A proline at the start of a helix is the most distinctive residue of this site, offering a rigid, nonpolar ring to pack against. The target is a STAS/SEC14 domain-containing protein from Bacteroidota, possibly just one domain of it, and the binder is a 72-residue minibinder. Every structure and binding effect here is computed rather than measured.

Target sequence: MFVSGLGFIMISDEKFIYVYNNDEKILYKSYFGNITIYDITSSWDIAIEQQLIPQGTIGVINNFLEARFDFNSLNDFKKIPEYYQQNLNAFSGLRFAIVTVSPKDMVVPVLVKEYDKGYESRPFSTVEAARQWILERF

Starting binder: MRVIVVELPVEPDPELERLVRRKFREFRAGENEELRYRVIGGRRYRARRYELYRENPDAPKLKLRIELEEEE

Structure prediction before any mutation:
Amino acid sequence: MFVSGLGFIMISDEKFIYVYNNDEKILYKSYFGNITIYDITSSWDIAIEQQLIPQGTIGVINNFLEARFDFNSLNDFKKIPEYYQQNLNAFSGLRFAIVTVSPKDMVVPVLVKEYDKGYESRPFSTVEAARQWILERF
Amino acid sequence: MRVIVVELPVEPDPELERLVRRKFREFRAGENEELRYRVIGGRRYRARRYELYRENPDAPKLKLRIELEEEE
Repeated sequence: MFVSGLGFIMISDEKFIYVYNNDEKILYKSYFGNITIYDITSSWDIAIEQQLIPQGTIGVINNFLEARFDFNSLNDFKKIPEYYQQNLNAFSGLRFAIVTVSPKDMVVPVLVKEYDKGYESRPFSTVEAARQWILERF
Repeated sequence: MRVIVVELPVEPDPELERLVRRKFREFRAGENEELRYRVIGGRRYRARRYELYRENPDAPKLKLRIELEEEE
């Protein structure tokens, strides 16, 4: 269902929803359930293949409010920035907000942020704080 | 007043350990806002402690401990 202004694109998957706000130039990427490293990378493969990151996008809100990380080891966090570097053409210059609930899940984006190269990432507890951060440059 | 305590095991890895300890030093020095607060179930929690430690000298893994307390 599309609402307000420049439209709202909903793409349903068993674990992912992609919604683009064309006024803000922000992709809202929502995750549901137990989310593995593979879920994260495959959800981005879908976004790239389907061109869900339009030219002019300034940021992404990765919303894990209805999700939990399901990683075998904390050390596996490095696979996330490795994926981003392998696909930097899609991600260069973006602000990635990562919104989590659980205290243990916040450790992951704090560590991932240390590997930011060509893009910028930051953890948050709320979508509104994430949105404000992405928009503050503009 | 609620207090939330989380512990998780961490495989020894010198690079990971340096990174985690640096982030925790930044928190203790008041230099890391991302680690200071969480909103959980509509309530705001202030982080009280982040620590990476080995429970005893012979433990094969480290423990990462997080303590949050509810703000008034």

That proline is target Pro103. The binder's strands cover it, while the binder's first helix lies against target Phe77, Leu111 and Glu114. All swaps are in the binder, and each mutant is built on the running best and compared with it.

For tyrosine 37 to phenylalanine with leucine 68 to glycine, our model estimates much weaker binding. Tyr37, in the second strand, only grazes target Ser125, while Leu68, in the fourth, rests on target Pro103. The mutant has no reliable pose, and the pairing hides each swap's share.

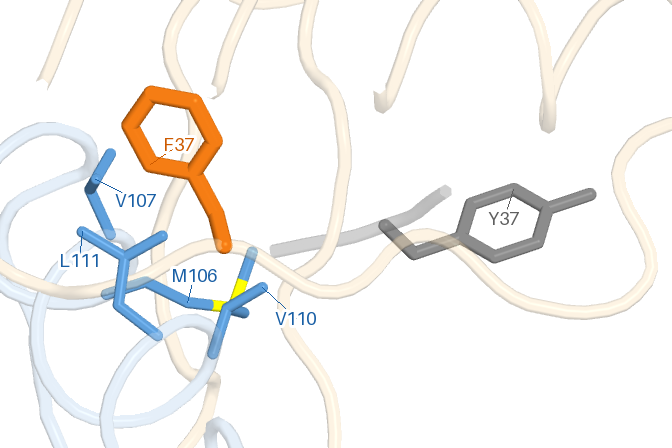
Tyrosine 37 to phenylalanine, overlaid on the earlier pose near target Met106, Val107, Val110 and Leu111, with the old side chain gray, the new one orange and target residues blue. In every panel, a dashed line is a polar contact in that particular model; some don't hold up in repeat predictions, and the text doesn't count them.

When valine 39 to glutamate is applied, binding should stay about the same. This second-strand position trades a backbone hydrogen bond to target Ser125 and packing on Ser125 and Thr126 for packing on target Val101. New backbone bonds to target Leu74 and Asn75 may offset polar contacts lost by binder Asp13 and Glu15. The swap is not kept.

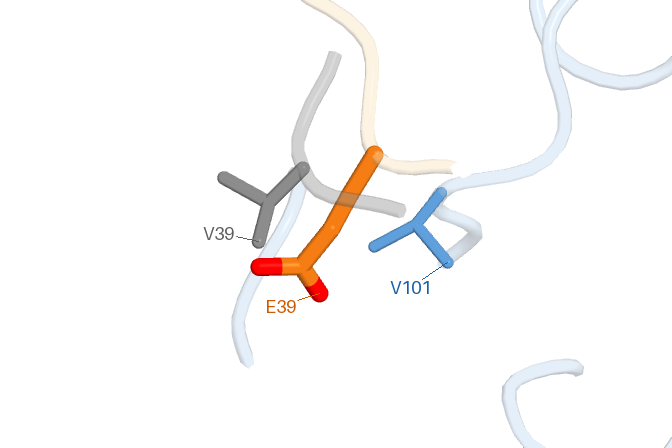
Valine 39 to glutamate beside target Val101, with the old binder overlaid on the new pose.

Leucine 16 to isoleucine plus leucine 19 to tyrosine is predicted to weaken binding sharply. Both sit in the first helix, Leu16 against target Asn75 and Phe77, and Leu19 against target Leu111 and Glu114. No dependable pose emerges to show which swap is responsible.

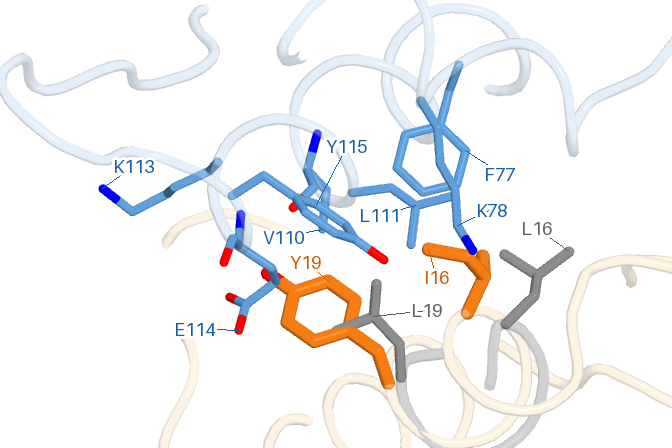
Leucine 16 to isoleucine and leucine 19 to tyrosine, overlaid on the earlier pose near target Phe77, Leu111 and Glu114.

Predicted affinity after leucine 35 to isoleucine stands below that of the running best. This loop leucine touches target Val110. Isoleucine is equally greasy but branches nearer the backbone, so shape may matter, though the mutant's pose is too uncertain to tell.

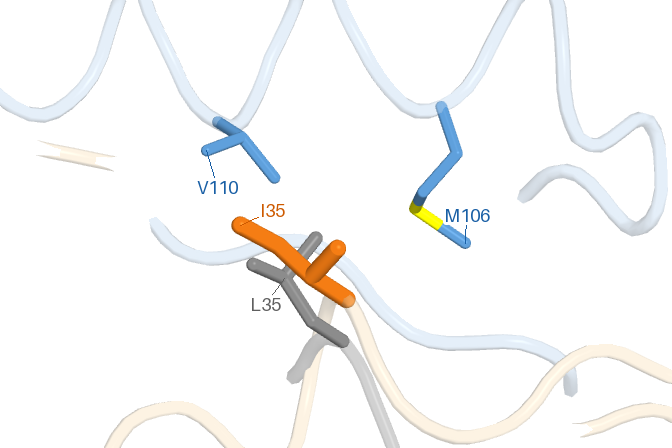
Leucine 35 to isoleucine beside target Met106 and Val110.

The computed verdict on leucine 68 to glycine alone is a large setback. Glycine removes a side chain that covers target Pro103 and may also loosen the strand, and no convincing pose remains. This swap could account for the first mutant's result by itself.

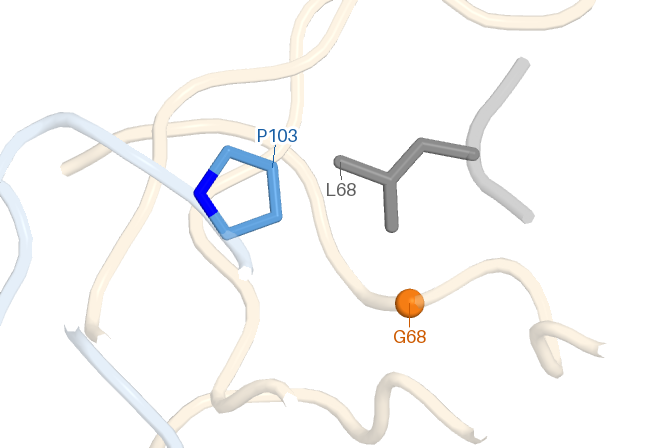
Leucine 68 to glycine, overlaid on the earlier pose beside target Pro103.

For leucine 8 to arginine with glutamate 11 to aspartate, the model estimates reduced binding. Leu8, in the first strand, leans on target Lys104, and Glu11, in the following loop, brushes target Ser73 and Asn75. Arginine might repel the lysine, but the pose is unresolved and neither swap is isolated.

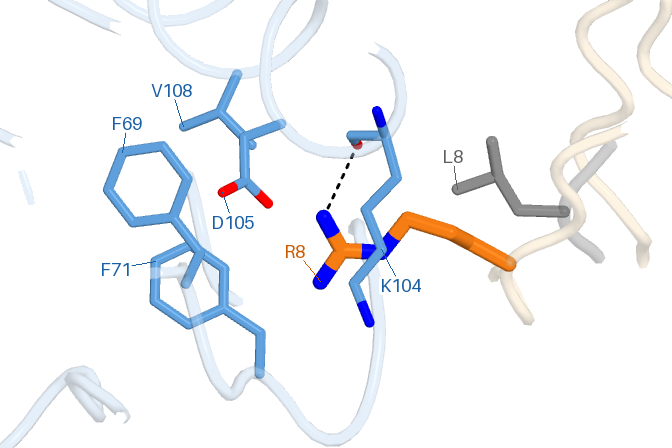
Leucine 8 to arginine near target Phe69, Phe71, Lys104, Asp105 and Val108.

With leucine 19 to tyrosine and valine 39 to aspartate applied, binding should weaken greatly. The originals touch target Leu111 and Glu114, and Ser125 and Thr126, respectively, and the mutant cannot be placed with confidence. Tyr19 recurring in a poor mutant is suggestive, but aspartate is also generally ill-suited to strands.

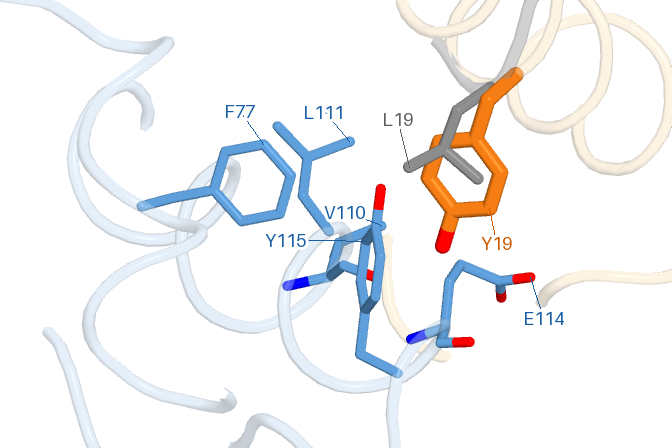
Leucine 19 to tyrosine, overlaid on the earlier pose near target Leu111, Glu114 and Tyr115.

Glutamate 15 to aspartate leaves predicted binding roughly unchanged and is not kept. From the first helix, Glu15 forms a salt bridge with target Lys78 and a hydrogen bond with target Tyr115. The shorter aspartate holds neither steadily, which suggests those links add little.

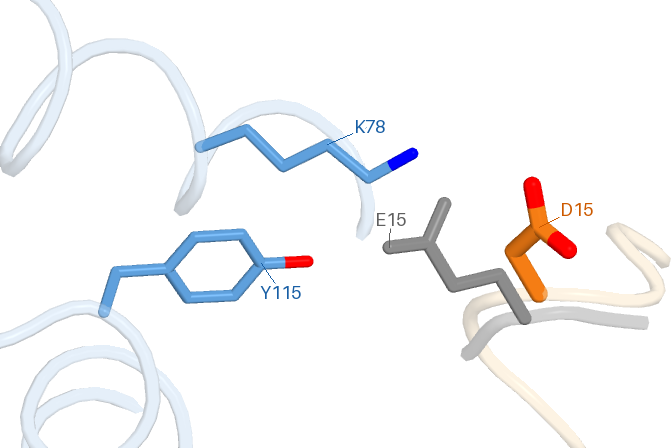
Glutamate 15 to aspartate beside target Lys78 and Tyr115.

Modelled affinity after glutamate 15 to histidine falls below that of the running best, with no trustworthy pose. Since aspartate gives up the same links harmlessly, the trouble may be the ring's bulk or the missing negative charge near target Lys78.

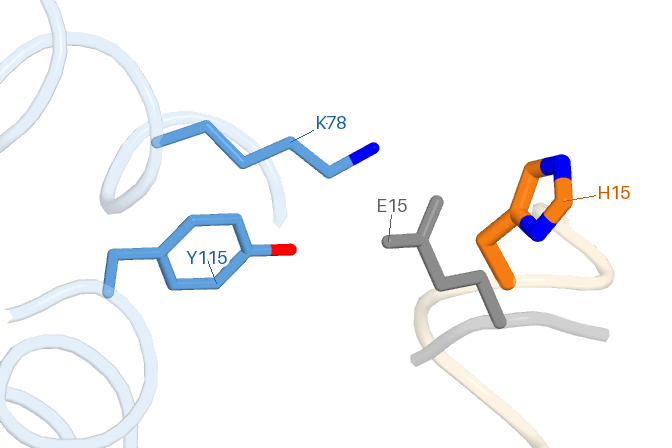
Glutamate 15 to histidine beside target Lys78 and Tyr115.

The forecast for arginine 38 to tryptophan is a setback. Arg38, in the second strand, hydrogen bonds to target Thr100 and the backbone of Val101, and lies against target Met106. Tryptophan yields no settled pose, perhaps because its double ring is too large here.

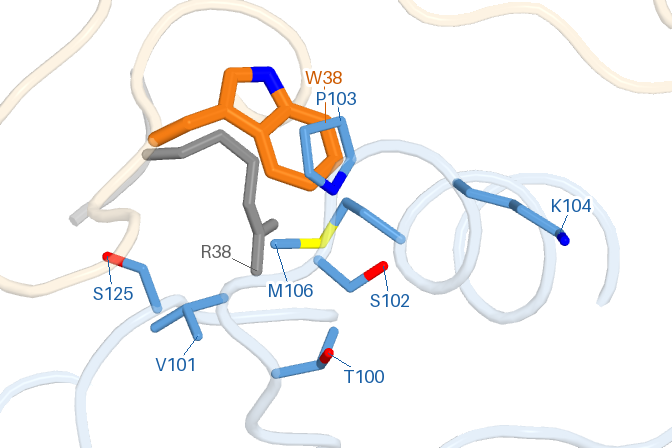
Arginine 38 to tryptophan near target Thr100, Val101, Pro103 and Met106.

For arginine 38 to phenylalanine, the model estimates much stronger binding, and this becomes the running best. Arginine's hydrogen bonds give way to packing on target Ser102, Pro103 and Met106. A compact aromatic ring seems to suit the proline and methionine better than a charged group does. Elsewhere, binder Leu8 and Glu11 gain contacts with target Leu74 and Asn75, while binder Asp13, Glu15 and Glu34 each lose a polar link.

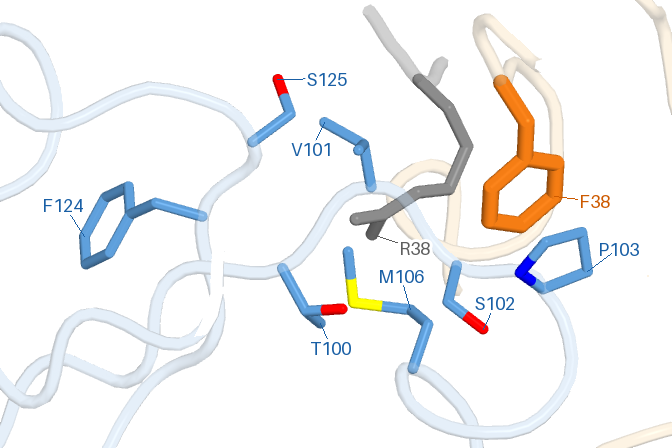
Arginine 38 to phenylalanine near target Ser102, Pro103 and Met106.

When glutamate 34 to tyrosine is applied, binding should weaken. Either residue at this loop position touches target Val110 and Pro123, but the neighboring binder Leu35 loses its packing on target Met106 and Val107. The ring may unsettle the loop without adding anything.

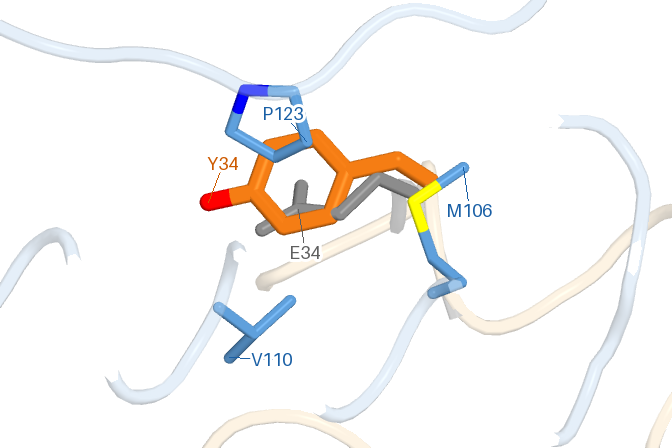
Glutamate 34 to tyrosine beside target Met106, Val110 and Pro123.

Leucine 16 to glutamate plus glutamate 34 to leucine is expected to weaken binding severely. Leu16 lies on target Asn75 and Phe77, Glu34 on target Val110 and Pro123, and the mutant has no firm pose. A charge against Phe77 is a plausible cost, though the swaps cannot be separated.

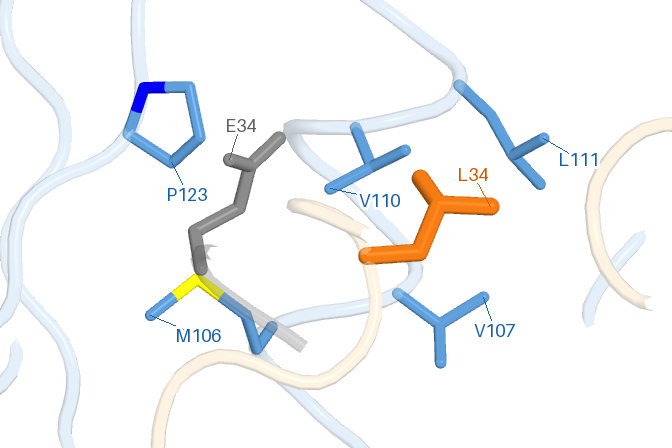
Glutamate 34 to leucine, overlaid on the earlier pose near target Val110 and Pro123.

Predicted affinity after leucine 16 to isoleucine stands above that of the running best, so the swap is carried forward. Isoleucine keeps target Asn75 and Phe77 and adds target Lys78, apparently a closer nonpolar fit. Binder Glu15 regains its bond to target Tyr115, while binder Asp13 loses a salt bridge with Lys78. This points to Tyr19 as the problem in the earlier pairing, although that mutant lacked Phe38.

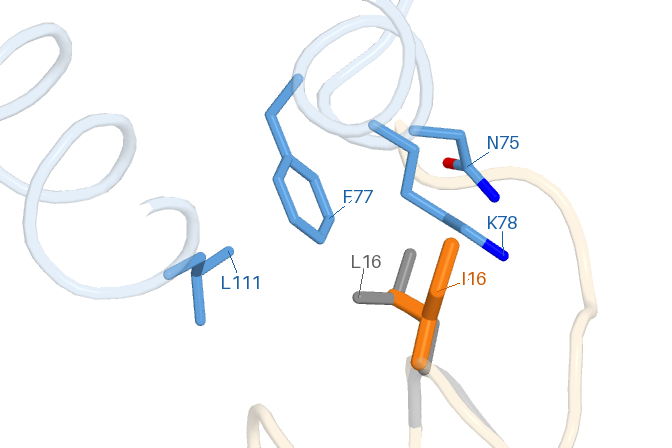
Leucine 16 to isoleucine near target Asn75, Phe77, Lys78 and Leu111.

The computed verdict on valine 6 to threonine with alanine 29 to arginine is an improvement, and both join the running best. Position 6, in the first strand, touches target Lys104 before and after, and binder Ile66 now reaches that lysine too. Position 29, in the first helix, has no lasting target contact either way. These small differences do not clearly explain the gain or assign it to either swap.

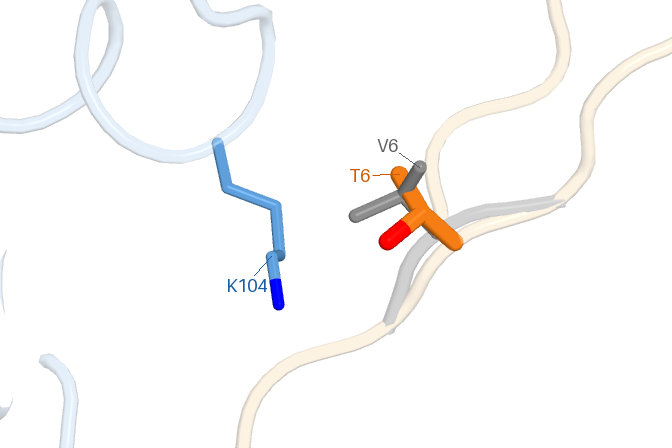
Valine 6 to threonine beside target Lys104.

For lysine 23 to tyrosine, the model estimates a steep drop in binding. From the first helix, Lys23 packs against target Val110 and Glu114 and forms a salt bridge with the latter. Tyrosine keeps that packing, adds target Leu111, and hydrogen bonds to Glu114 and the Val110 backbone, while binder Leu35 loses target Met106. The new contacts apparently cannot replace the charge pairing.

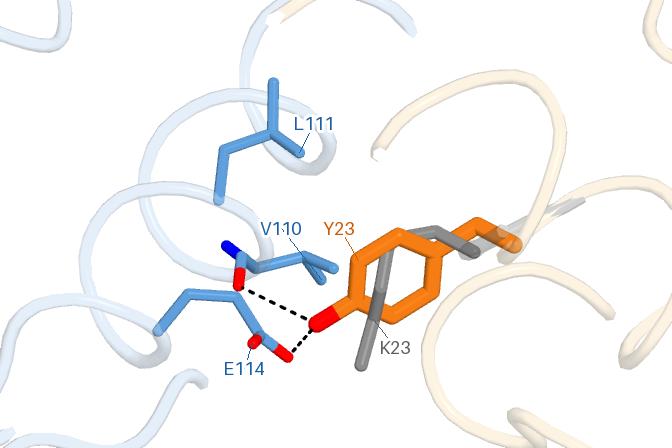
Lysine 23 to tyrosine beside target Val110, Leu111 and Glu114.

When valine 10 to isoleucine is applied, binding should weaken markedly. Both residues touch target Leu74 from the first strand. Binder Pro9 and Glu34 lose target Ser73 and Val110, while binder Phe38 and Tyr50 gain target Val101 and Val107. The extra carbon may nudge the binder, but the contacts do not explain so large a loss.

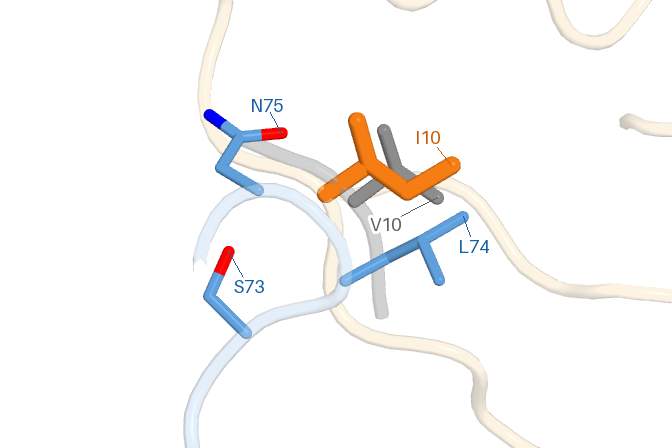
Valine 10 to isoleucine beside target Ser73, Leu74 and Asn75.

Isoleucine 16 to leucine plus lysine 23 to glutamate is predicted to weaken binding greatly. Leucine gives up the contact with target Lys78, and glutamate puts a negative charge beside target Glu114 in place of the salt bridge. Binder Glu15 and Leu19 also lose target Tyr115. Repulsion is a likely contributor, but reversing a favorable swap at position 16 probably costs something too.

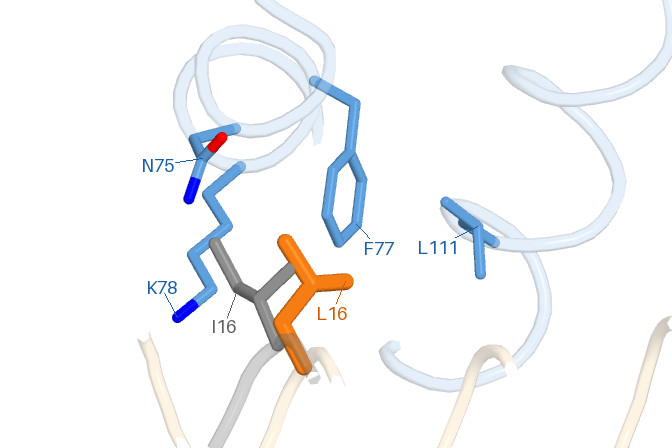
Isoleucine 16 to leucine near target Asn75, Phe77, Lys78 and Leu111.

Modelled affinity after leucine 19 to tyrosine with glutamate 34 to methionine stands below that of the running best. Leu19 packs on target Leu111, Glu114 and Tyr115, whereas tyrosine packs on Val112, Glu114 and Tyr115 and bonds to the backbone of Leu111 and Glu114. Position 34 keeps target Val110 but trades Met106 and Pro123 for Lys113. The whole binder shifts, gaining some strand contacts while its Ile16, Val20 and Lys23 lose target Phe77, Leu111 and Val110, respectively. Either swap could drive that shift.

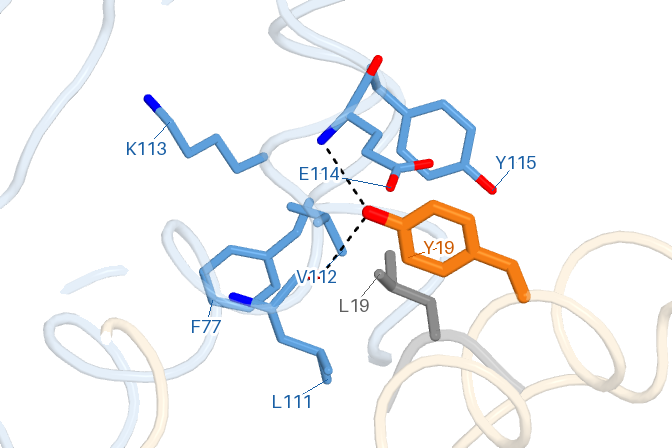
Leucine 19 to tyrosine near target Leu111, Val112, Glu114 and Tyr115.

The overall best carries valine 6 to threonine, leucine 16 to isoleucine, alanine 29 to arginine and arginine 38 to phenylalanine. Its interface is confidently modelled, and its predicted binding is far better than the starting design's.

Final binder: MRVIVTELPVEPDPEIERLVRRKFREFRRGENEELRYFVIGGRRYRARRYELYRENPDAPKLKLRIELEEEE

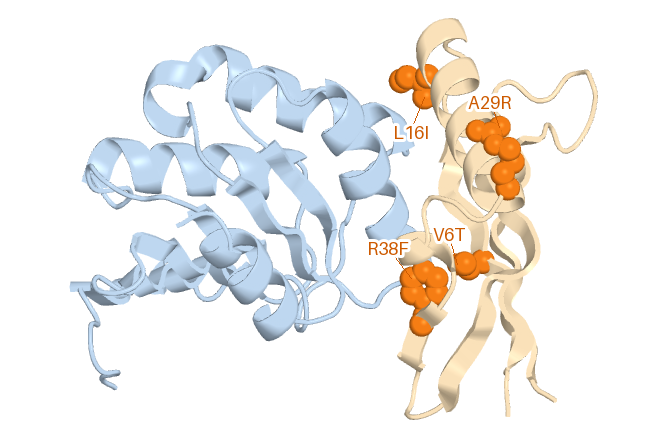
The final complex, with the target pale blue, the binder pale orange and side chains that differ from the start as orange spheres.

The predictions favor closely fitted nonpolar packing with one well-placed positive charge. Around target Pro103 and Met106, they favor phenylalanine at binder position 38 and leucine at 68, alongside Ile40 and Ile66. Shape matters elsewhere too: isoleucine at 16 against target Phe77 and Lys78, leucine at 35 against target Val110, and valine at 10 against target Leu74, beside the backbone bonds made by binder Pro9 and Glu11. Target Glu114 appears to want a positive partner, supplied by binder Lys23 along with Arg22. Binder position 15 accepts either acidic residue, and position 39 tolerates glutamate.

The predictions argue against glycine at binder position 68, tryptophan at 38, histidine at 15, tyrosine at 23 or 34, and isoleucine at 10 or 35. Leucine also looks safer than tyrosine at 19, and an acid at 16 or 23 looks risky, though those swaps appear only in combination with others.